Tuning a nanobody against the RNase P protein of Acholeplasma

The target was the protein component of ribonuclease P from Acholeplasma, part of the enzyme that trims the 5′ ends of transfer RNA precursors. The binder was a 125-residue nanobody.

Target sequence: MKRVYSIKSKNELDLVFKEKKSVGNGYFVIYFIPHETPHFKYAISIGKKFGNAVERNQAKRRLRYIVSNYSNYINPKYRFVIVVRPQSNLLPYDLIKENITKLLIKAKLIEKEAQN

Starting nanobody: QVQLVESGGGSVQAGGSLRLSCAASGSISIIDAMGWFRQAPGKEREGVAALVTESGTTYYADSVKGRFTVSLDNAKNTVYLQMNSLKPEDTALYYCAASSNAFGGSLDPRLVDYWGQGTQVTVSA

In silico complex, binder last:
């Protein structure tokens, strides 16, 4: 995943949360905001209740891989944050992908046709 | 585990002030945000104010901006809610909340990992 797609600014992250547009379930919550950039940006937020640093970094790598597979389909006019809830730590990769995909479609960050 | 104990609720006339306290204990190193939610009878629980523990950045619901102030005493692991210019619509059960996912917008109840038992605030006309 290219660094240009990462939200790095604390102020940018605050704006996404303050808009309060979100979709979610017991495993993940995705906050999103329209933005006038030439491409999408995103961040992954994982707290310490999820697991240790190794476990958190592994979860980030899995989520980055899933997002990268959708990079050509993600609406470029959006910024979003994937919040990882602690109870998702036990999910296998296929269920992580399924949950994230459904939430991306629900948020209209990708179209249903991108699922396959 | 984290335990949250609220205090400071009560009854007050409109225009009055109250200060709520919430002491956190247990595995507090995993907490990234603390804050306050409230629930009036027949309504859903809503976010009131939150604070990111590391940066001190605060967030407020629009309905309480300028009237309520959230603050943290790191030495006591205690978050406070100073409520000024109270209105009857502020009447609710107030819950302390803590989150390990707390970036900024922890006014979302789906991000809350730990809840207090609640303390009643009643504002009479």
């Amino acid at each position: 995943m290219k660094r240009v797609y990462s939200i790095k600014s604390k102020n940018e992250l605050d704006l996404v949360f303050k808009e309060k547009k979100s979709v979610g379930n017991g495993y993940f919550v995705i906050y999103f905001i329209p933005h006038e950039t030439p491409h999408f940006k995103y961040a992954i937020s994982i707290g310490k209740k999820f697991g240790n640093a190794v476990e958190r970094n592994q979860a980030k790598r899995r989520l980055r891989y899933i997002v990268s597979n959708y990079s050509n389909y993600i609406n470029p006019k959006y910024r979003f944050v994937i919040v990882v809830r602690p109870q998702s730590n036990l999910l296998p990769y296929d269920l992580i992908k399924e949950n994230i995909t459904k939430l991306l479609i629900k948020a209209k960050l990708i179209e249903k046709e991108a699922q396959n | 585990q984290v335990q949250l104990v609220e205090s400071g609720g009560g009854s007050v006339q409109a225009g009055g002030s109250l200060r709520l306290s919430c002491a956190a204990s247990g595995s507090i190193s995993i907490i990234d945000a603390m804050g306050w939610f409230r629930q009036a009878p027949g309504k859903e629980r809503e976010g009131v104010a939150a604070l990111v523990t590391e940066s001190g950045t605060t967030y407020y619901a629009d309905s309480v901006k300028g009237r309520f102030t959230v603050s943290l005493d790191n030495a006591k692991n205690t978050v406070y809610l100073q409520m000024n210019s109270l209105k009857p619509e502020d009447t609710a059960l107030y819950y302390c909340a803590a989150s390990s996912n707390a970036f900024g917008g922890s006014l979302d109840p789906r991000l809350v990992d730990y809840w207090g038992q609640g303390t009643q605030v009643t504002v009479s006309a």

Residues are numbered sequentially along each chain, not by an antibody scheme. The site on the target combined a helical stretch around Leu13 and Phe17, a strand surface carrying Ser22, Tyr31 and Val83, and a basic edge formed by Lys48, Lys49 and Arg85. The starting nanobody met it mostly through CDR3.

All structures and binding outcomes here were computed from modelled interfaces, not measured. Each mutant was built on, and compared with, the best design up to that point, called the reference.

Mutant 1. Asp32Leu + Leu107Phe changed one binder residue in CDR1 and one in CDR3, neither of which had a steady contact with the target. The variant was predicted to lose a great deal of affinity, and it could not be placed on the target with confidence. The contacts did not explain this. Either residue may have helped shape its loop, but the pairing left the cause open.

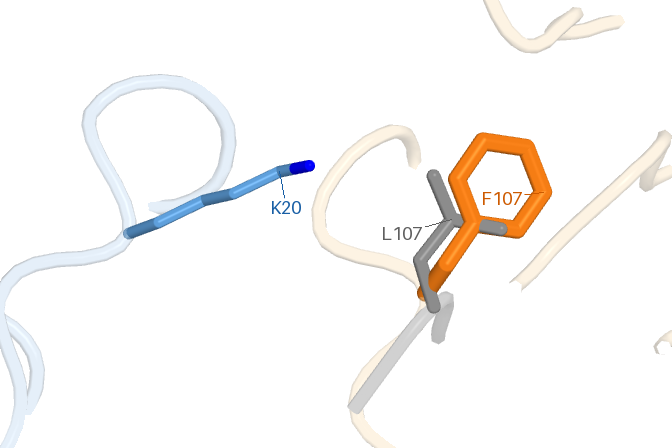
Leu107Phe near target Lys20, with the old side chain in gray, the new one in orange and the target in blue. The close-ups each come from a single predicted structure, whose polar contacts are dashed; the text goes by what most predictions agree on, which may be fewer bonds.

Mutant 2. Asp113Gly + Tyr114Leu altered the end of CDR3, where both binder residues lay against target Lys49 and Asp113 formed a salt bridge with target Arg85. This variant was expected to bind far more weakly than the reference. No reliable binding mode emerged. Removing an acid and an aromatic ring together probably left the target's basic edge without suitable partners.

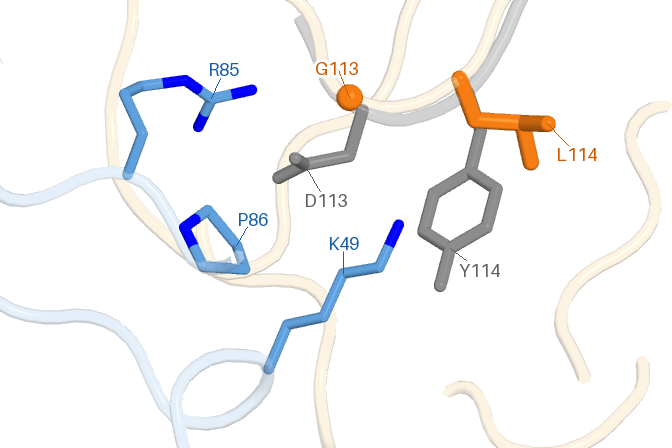
Asp113Gly + Tyr114Leu, laid onto the earlier design's pose, with target Lys49, Arg85 and Pro86.

Mutant 3. In Tyr59His + Arg110Lys, the original CDR2 tyrosine had hydrogen-bonded to target Asp14 and rested on Lys18. The CDR3 arginine had bonded to target Ser22, touched Val29 and made a backbone hydrogen bond to Arg85. With these mutations introduced, modelled binding weakened. His59 only grazed Lys18, while Lys110 kept Ser22 and Val29 but not Arg85. Binder Tyr114 gained a bond to Lys49 as Asp113 stopped packing there. Shorter side chains may have fitted less well at either position.

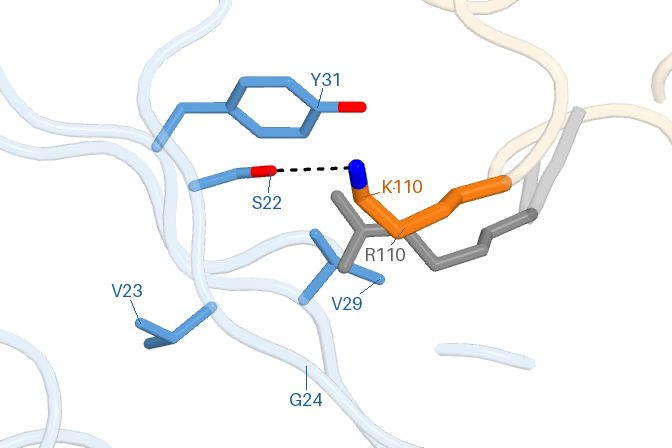
Arg110Lys with target Ser22, Val29 and Tyr31.

Mutant 4. Gly105Ile + Arg110Gln replaced a CDR3 glycine that brushed target Phe17, along with the arginine that reached Ser22, Val29 and Arg85. Predicted engagement with the target faded. Ile105 found no steady partner. Gln110 held on to Ser22 and Val29 but lost the backbone bond to Arg85, and binder Asp113 lost its salt bridge to that same residue. A looser hold on Arg85 was a plausible cause, though either mutation could have produced it.

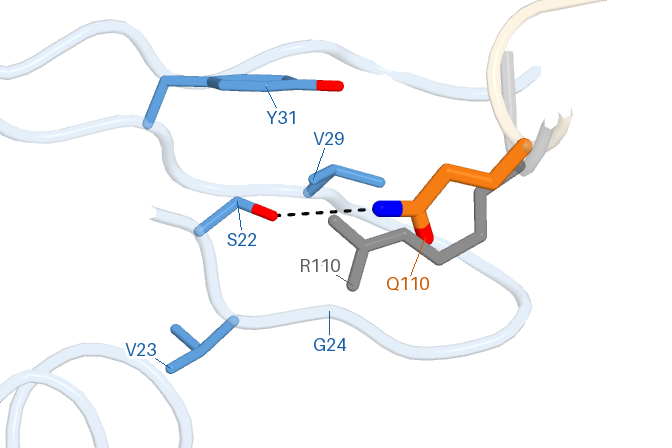
Arg110Gln beside target Ser22, Val29 and Tyr31.

Mutant 5. Arg110Ile changed that same arginine alone, putting a branched hydrocarbon in place of the hydrogen-bond partner of target Ser22. The variant lost affinity heavily in the prediction and had no dependable pose. Arginine, lysine and glutamine could all bond to Ser22, whereas the isoleucine side chain could not. This suggested that the position needed a long side chain with a polar tip.

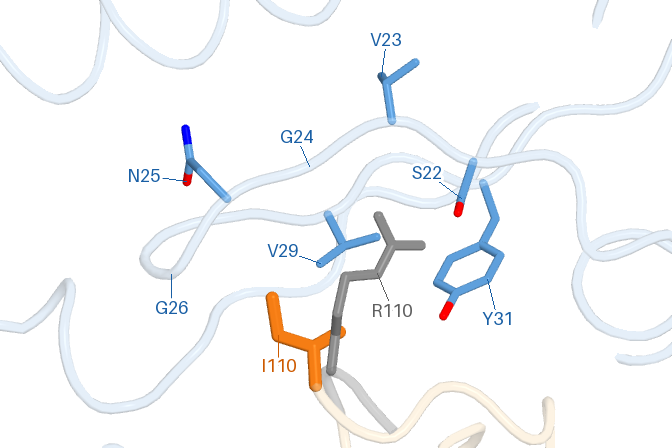
Arg110Ile with target Ser22 to Gly26, Val29 and Tyr31.

Mutant 6. Thr57Tyr + Gly105Met enlarged a CDR2 threonine with no steady target contact and the glycine at the edge of target Phe17. The variant was expected to fall below the reference in affinity. Tyr57 leaned on target Asp14 and binder Ser100 picked up a bond to the Lys49 backbone, but Met105 touched nothing consistently. The added contacts did not account for the decline. One possibility was that CDR3 needed the backbone freedom of glycine.

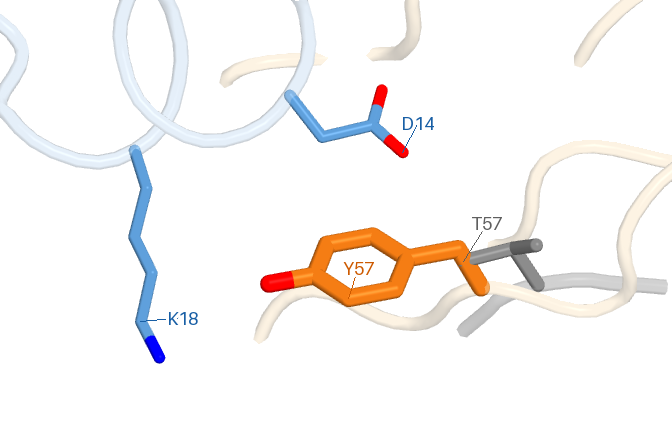
Thr57Tyr near target Asp14 and Lys18.

Mutant 7. Asp113Glu added one methylene to the binder acid that lay against target Lys49 and paired with Arg85. When it was introduced, predicted binding improved, and this design became the reference. Glu113 packed against Lys49 and Pro86, although the Arg85 salt bridge was gone. Binder Ser100 gained hydrogen bonds to the backbone of Lys48 and Lys49, and Tyr59 settled on Phe17. The longer acid probably let CDR3 sit better along the basic edge while keeping a complementary charge.

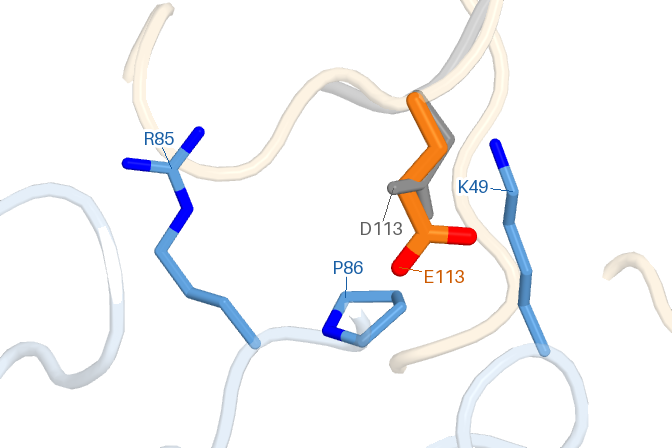
Asp113Glu with target Lys49, Arg85 and Pro86.

Mutant 8. Ser100Val + Asp108Asn changed two polar CDR3 residues. Ser100 had nestled against target Gly47, Lys48 and Lys49, bonding to the backbone of the lysines, while Asp108 had touched and hydrogen-bonded to target Tyr31. Modelled engagement dropped sharply, and no confident complex formed. Valine may have given up the serine's bonds without offering anything in return, and asparagine removed a negative charge facing a basic protein. Their effects could not be separated.

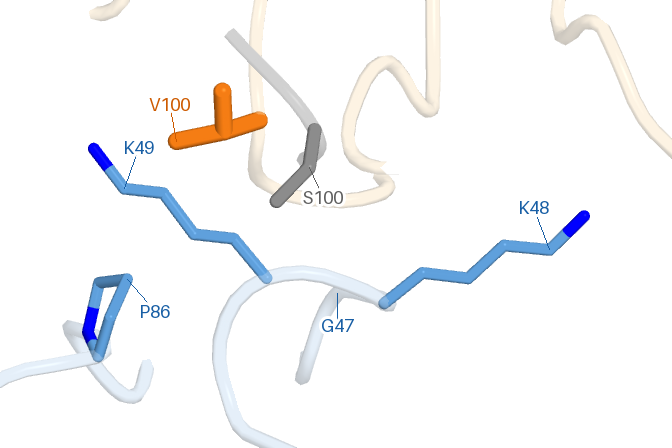
Ser100Val with target Gly47, Lys48, Lys49 and Pro86.

Mutant 9. Ser106Glu replaced a small CDR3 residue that, in the reference, sat against target Phe17 and hydrogen-bonded to Tyr31. The variant was computed to lose much of its affinity, and its position on the target became uncertain. Glutamate was probably too large and too costly to bury beside those aromatic rings, even with target lysines nearby.

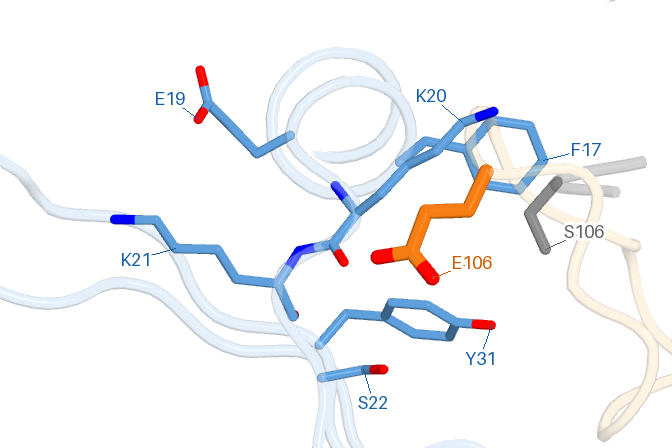
Ser106Glu, laid onto the earlier design's pose, with target Phe17, Lys20, Ser22 and Tyr31.

Mutant 10. Asp108Leu swapped the binder's hydrogen-bond partner for target Tyr31 with a nonpolar residue of similar shape. The variant was expected to bind much more weakly than the reference, and it yielded no trustworthy pose. This single mutation suggested that packing alone was not enough here. Since the asparagine variant had also fared badly, albeit with a second mutation, the carboxylate itself may have mattered.

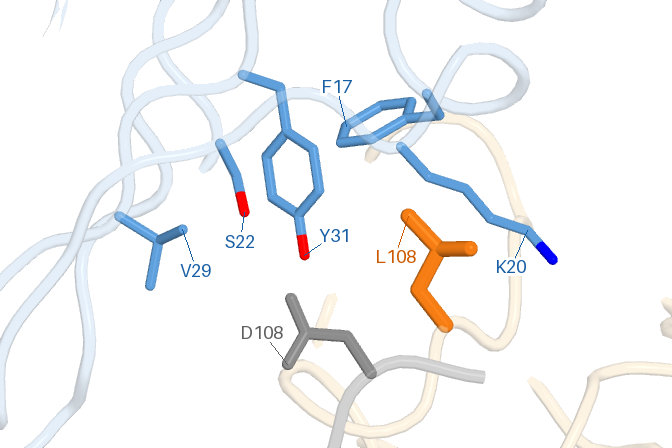
Asp108Leu with target Phe17, Ser22 and Tyr31.

Mutant 11. Tyr59Phe + Ser100Gly removed two binder hydroxyls. Tyr59 had bonded to target Asp14 and packed against Phe17, and Ser100 had bonded to the backbone of Lys48 and Lys49. With both mutations in place, predicted binding weakened severely, leaving no convincing complex. Losing polar attachments on both flanks of the site, with nothing to replace them, was a likely reason. Glycine may also have loosened CDR3.

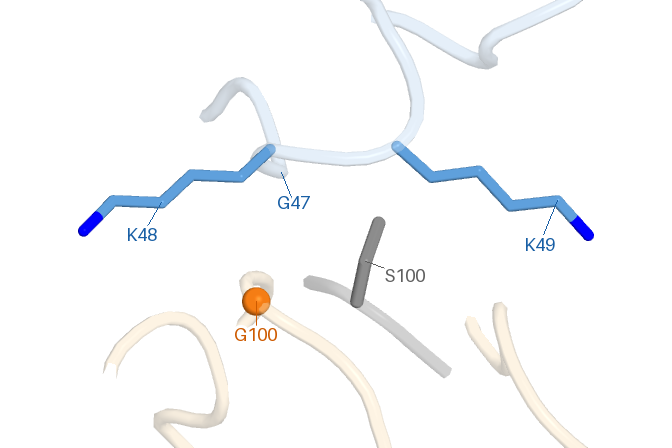
Ser100Gly beside target Gly47, Lys48 and Lys49.

Mutant 12. Asn101Tyr put an aromatic ring where the binder's asparagine had hydrogen-bonded to both the side chain and the backbone of target Ser45. Engagement with the target declined in the model. Tyr101 spread over Ser45, Ile46, Gly47 and Val83 and bonded to the Val84 backbone, and binder Glu113 gained contacts at Gly47 and Lys49. However, Ser100 lost its Gly47 contact and its Lys49 bond, and Tyr59 left Phe17. The extra packing apparently did not repay the lost Ser45 bonds and the disturbed neighbours.

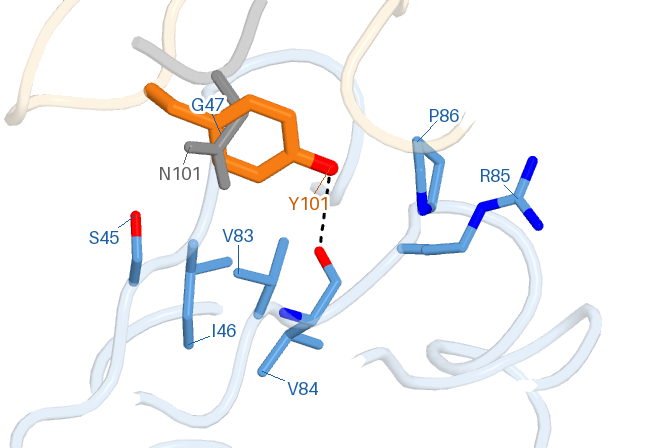
Asn101Tyr with target Ser45 to Gly47 and Val83 to Pro86.

Mutant 13. Asn101Val + Gly105Val replaced the asparagine bonded to target Ser45 and the glycine skimming Phe17. The variant suffered a large predicted loss of affinity, and the nanobody shifted on the target. Val101 made only glancing contacts, while Val105 pressed on Phe17 and Lys18. Other CDR3 residues found new packing, but binder Ser100 and Tyr59 lost the same contacts as in the previous mutant. Missing Ser45 bonds again fitted the result, perhaps compounded by bulk at position 105.

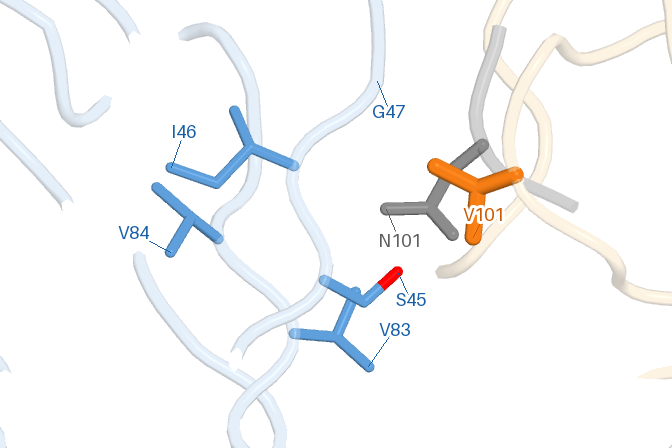
Asn101Val with target Ser45, Ile46, Gly47 and Val83.

Mutant 14. Gly105Val + Glu113Gln changed the glycine near target Phe17 and neutralized the binder acid lying against Lys49 and Pro86. The variant was expected to fall far short of the reference in affinity, and it could not be positioned reliably. Glutamine kept the length of glutamate, so the lost charge was one suspect. The other was valine at position 105, which had also been present in the previous mutant.

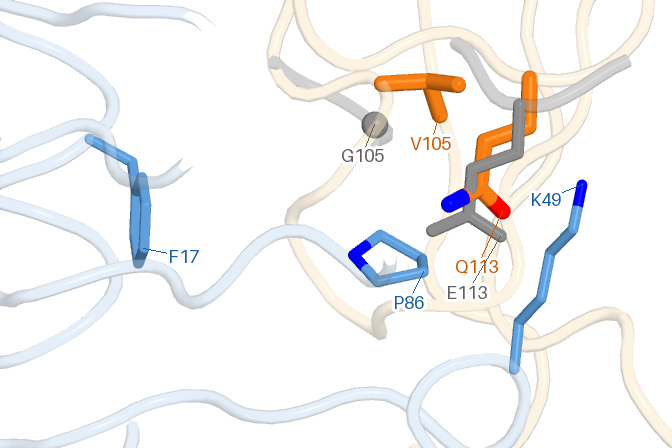
Gly105Val + Glu113Gln with target Phe17, Lys49 and Pro86.

Mutant 15. Thr57Gln + Ser100Trp enlarged the CDR2 threonine, which now just reached target Lys10, and the CDR3 serine bonded to the backbone of Lys48 and Lys49. With these mutations, predicted binding improved, and the design became the reference. Gln57 packed against Lys10, and Trp100 lay across Val83, Arg85 and Pro86. In CDR1, binder Ser29 and Ile31 gained backbone bonds to Lys48 and Asp32 met Gly47. Ile30 left Lys48, Tyr59 left Phe17 and Phe103 left Ser45. Unlike valine or glycine, tryptophan may have repaid the serine's lost bonds by covering a new patch while CDR1 took over at Lys48. Neither mutation was tried alone, so the credit belonged to the pair.

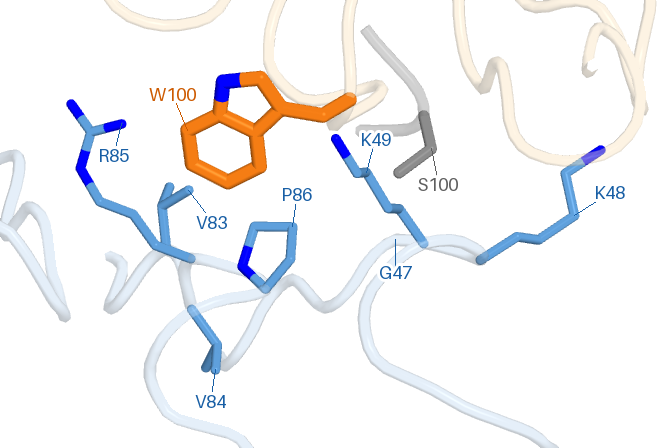
Ser100Trp with target Gly47 to Lys49 and Val83 to Pro86.

The best design overall carried Thr57Gln + Ser100Trp + Asp113Glu. It was predicted to bind better than the starting nanobody, with moderate confidence in its interface.

Final nanobody: QVQLVESGGGSVQAGGSLRLSCAASGSISIIDAMGWFRQAPGKEREGVAALVTESGQTYYADSVKGRFTVSLDNAKNTVYLQMNSLKPEDTALYYCAASWNAFGGSLDPRLVEYWGQGTQVTVSA

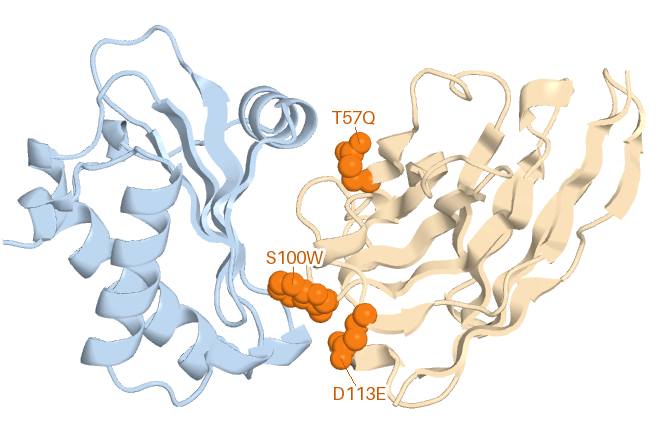
The whole final complex, with the target in pale blue, the binder in pale orange and the side chains that differ from the start as orange spheres.

The predictions favored a binder that covered the target's hydrophobic centre and met its edges with well-placed polar groups. Binder Phe103, never mutated, filled that centre against Leu13, Val16, Phe17, Tyr31, Val81 and Val83, with Leu107 and Leu111 alongside. Around it, the models preferred asparagine at binder position 101 for target Ser45, aspartate at 108 for Tyr31, a small serine at 106, and a long polar residue at 110 for Ser22, with arginine faring best.

At the basic edge, they favored glutamate at binder position 113, which ended in a salt bridge with target Lys49, and CDR1 hydrogen bonds to Lys48. Tryptophan at 100, over Val83, Arg85 and Pro86, was favored in combination with glutamine at 57, against Lys10.

The changes to avoid were hydrophobic replacements at binder positions 101, 108 and 110, and glutamate at 106. Removing the acid at 113 or enlarging Gly105 also looked unfavorable, although both were seen only in paired mutations. Extra contacts alone did not ensure better predicted binding, particularly when they cost a hydrogen bond that nothing else replaced.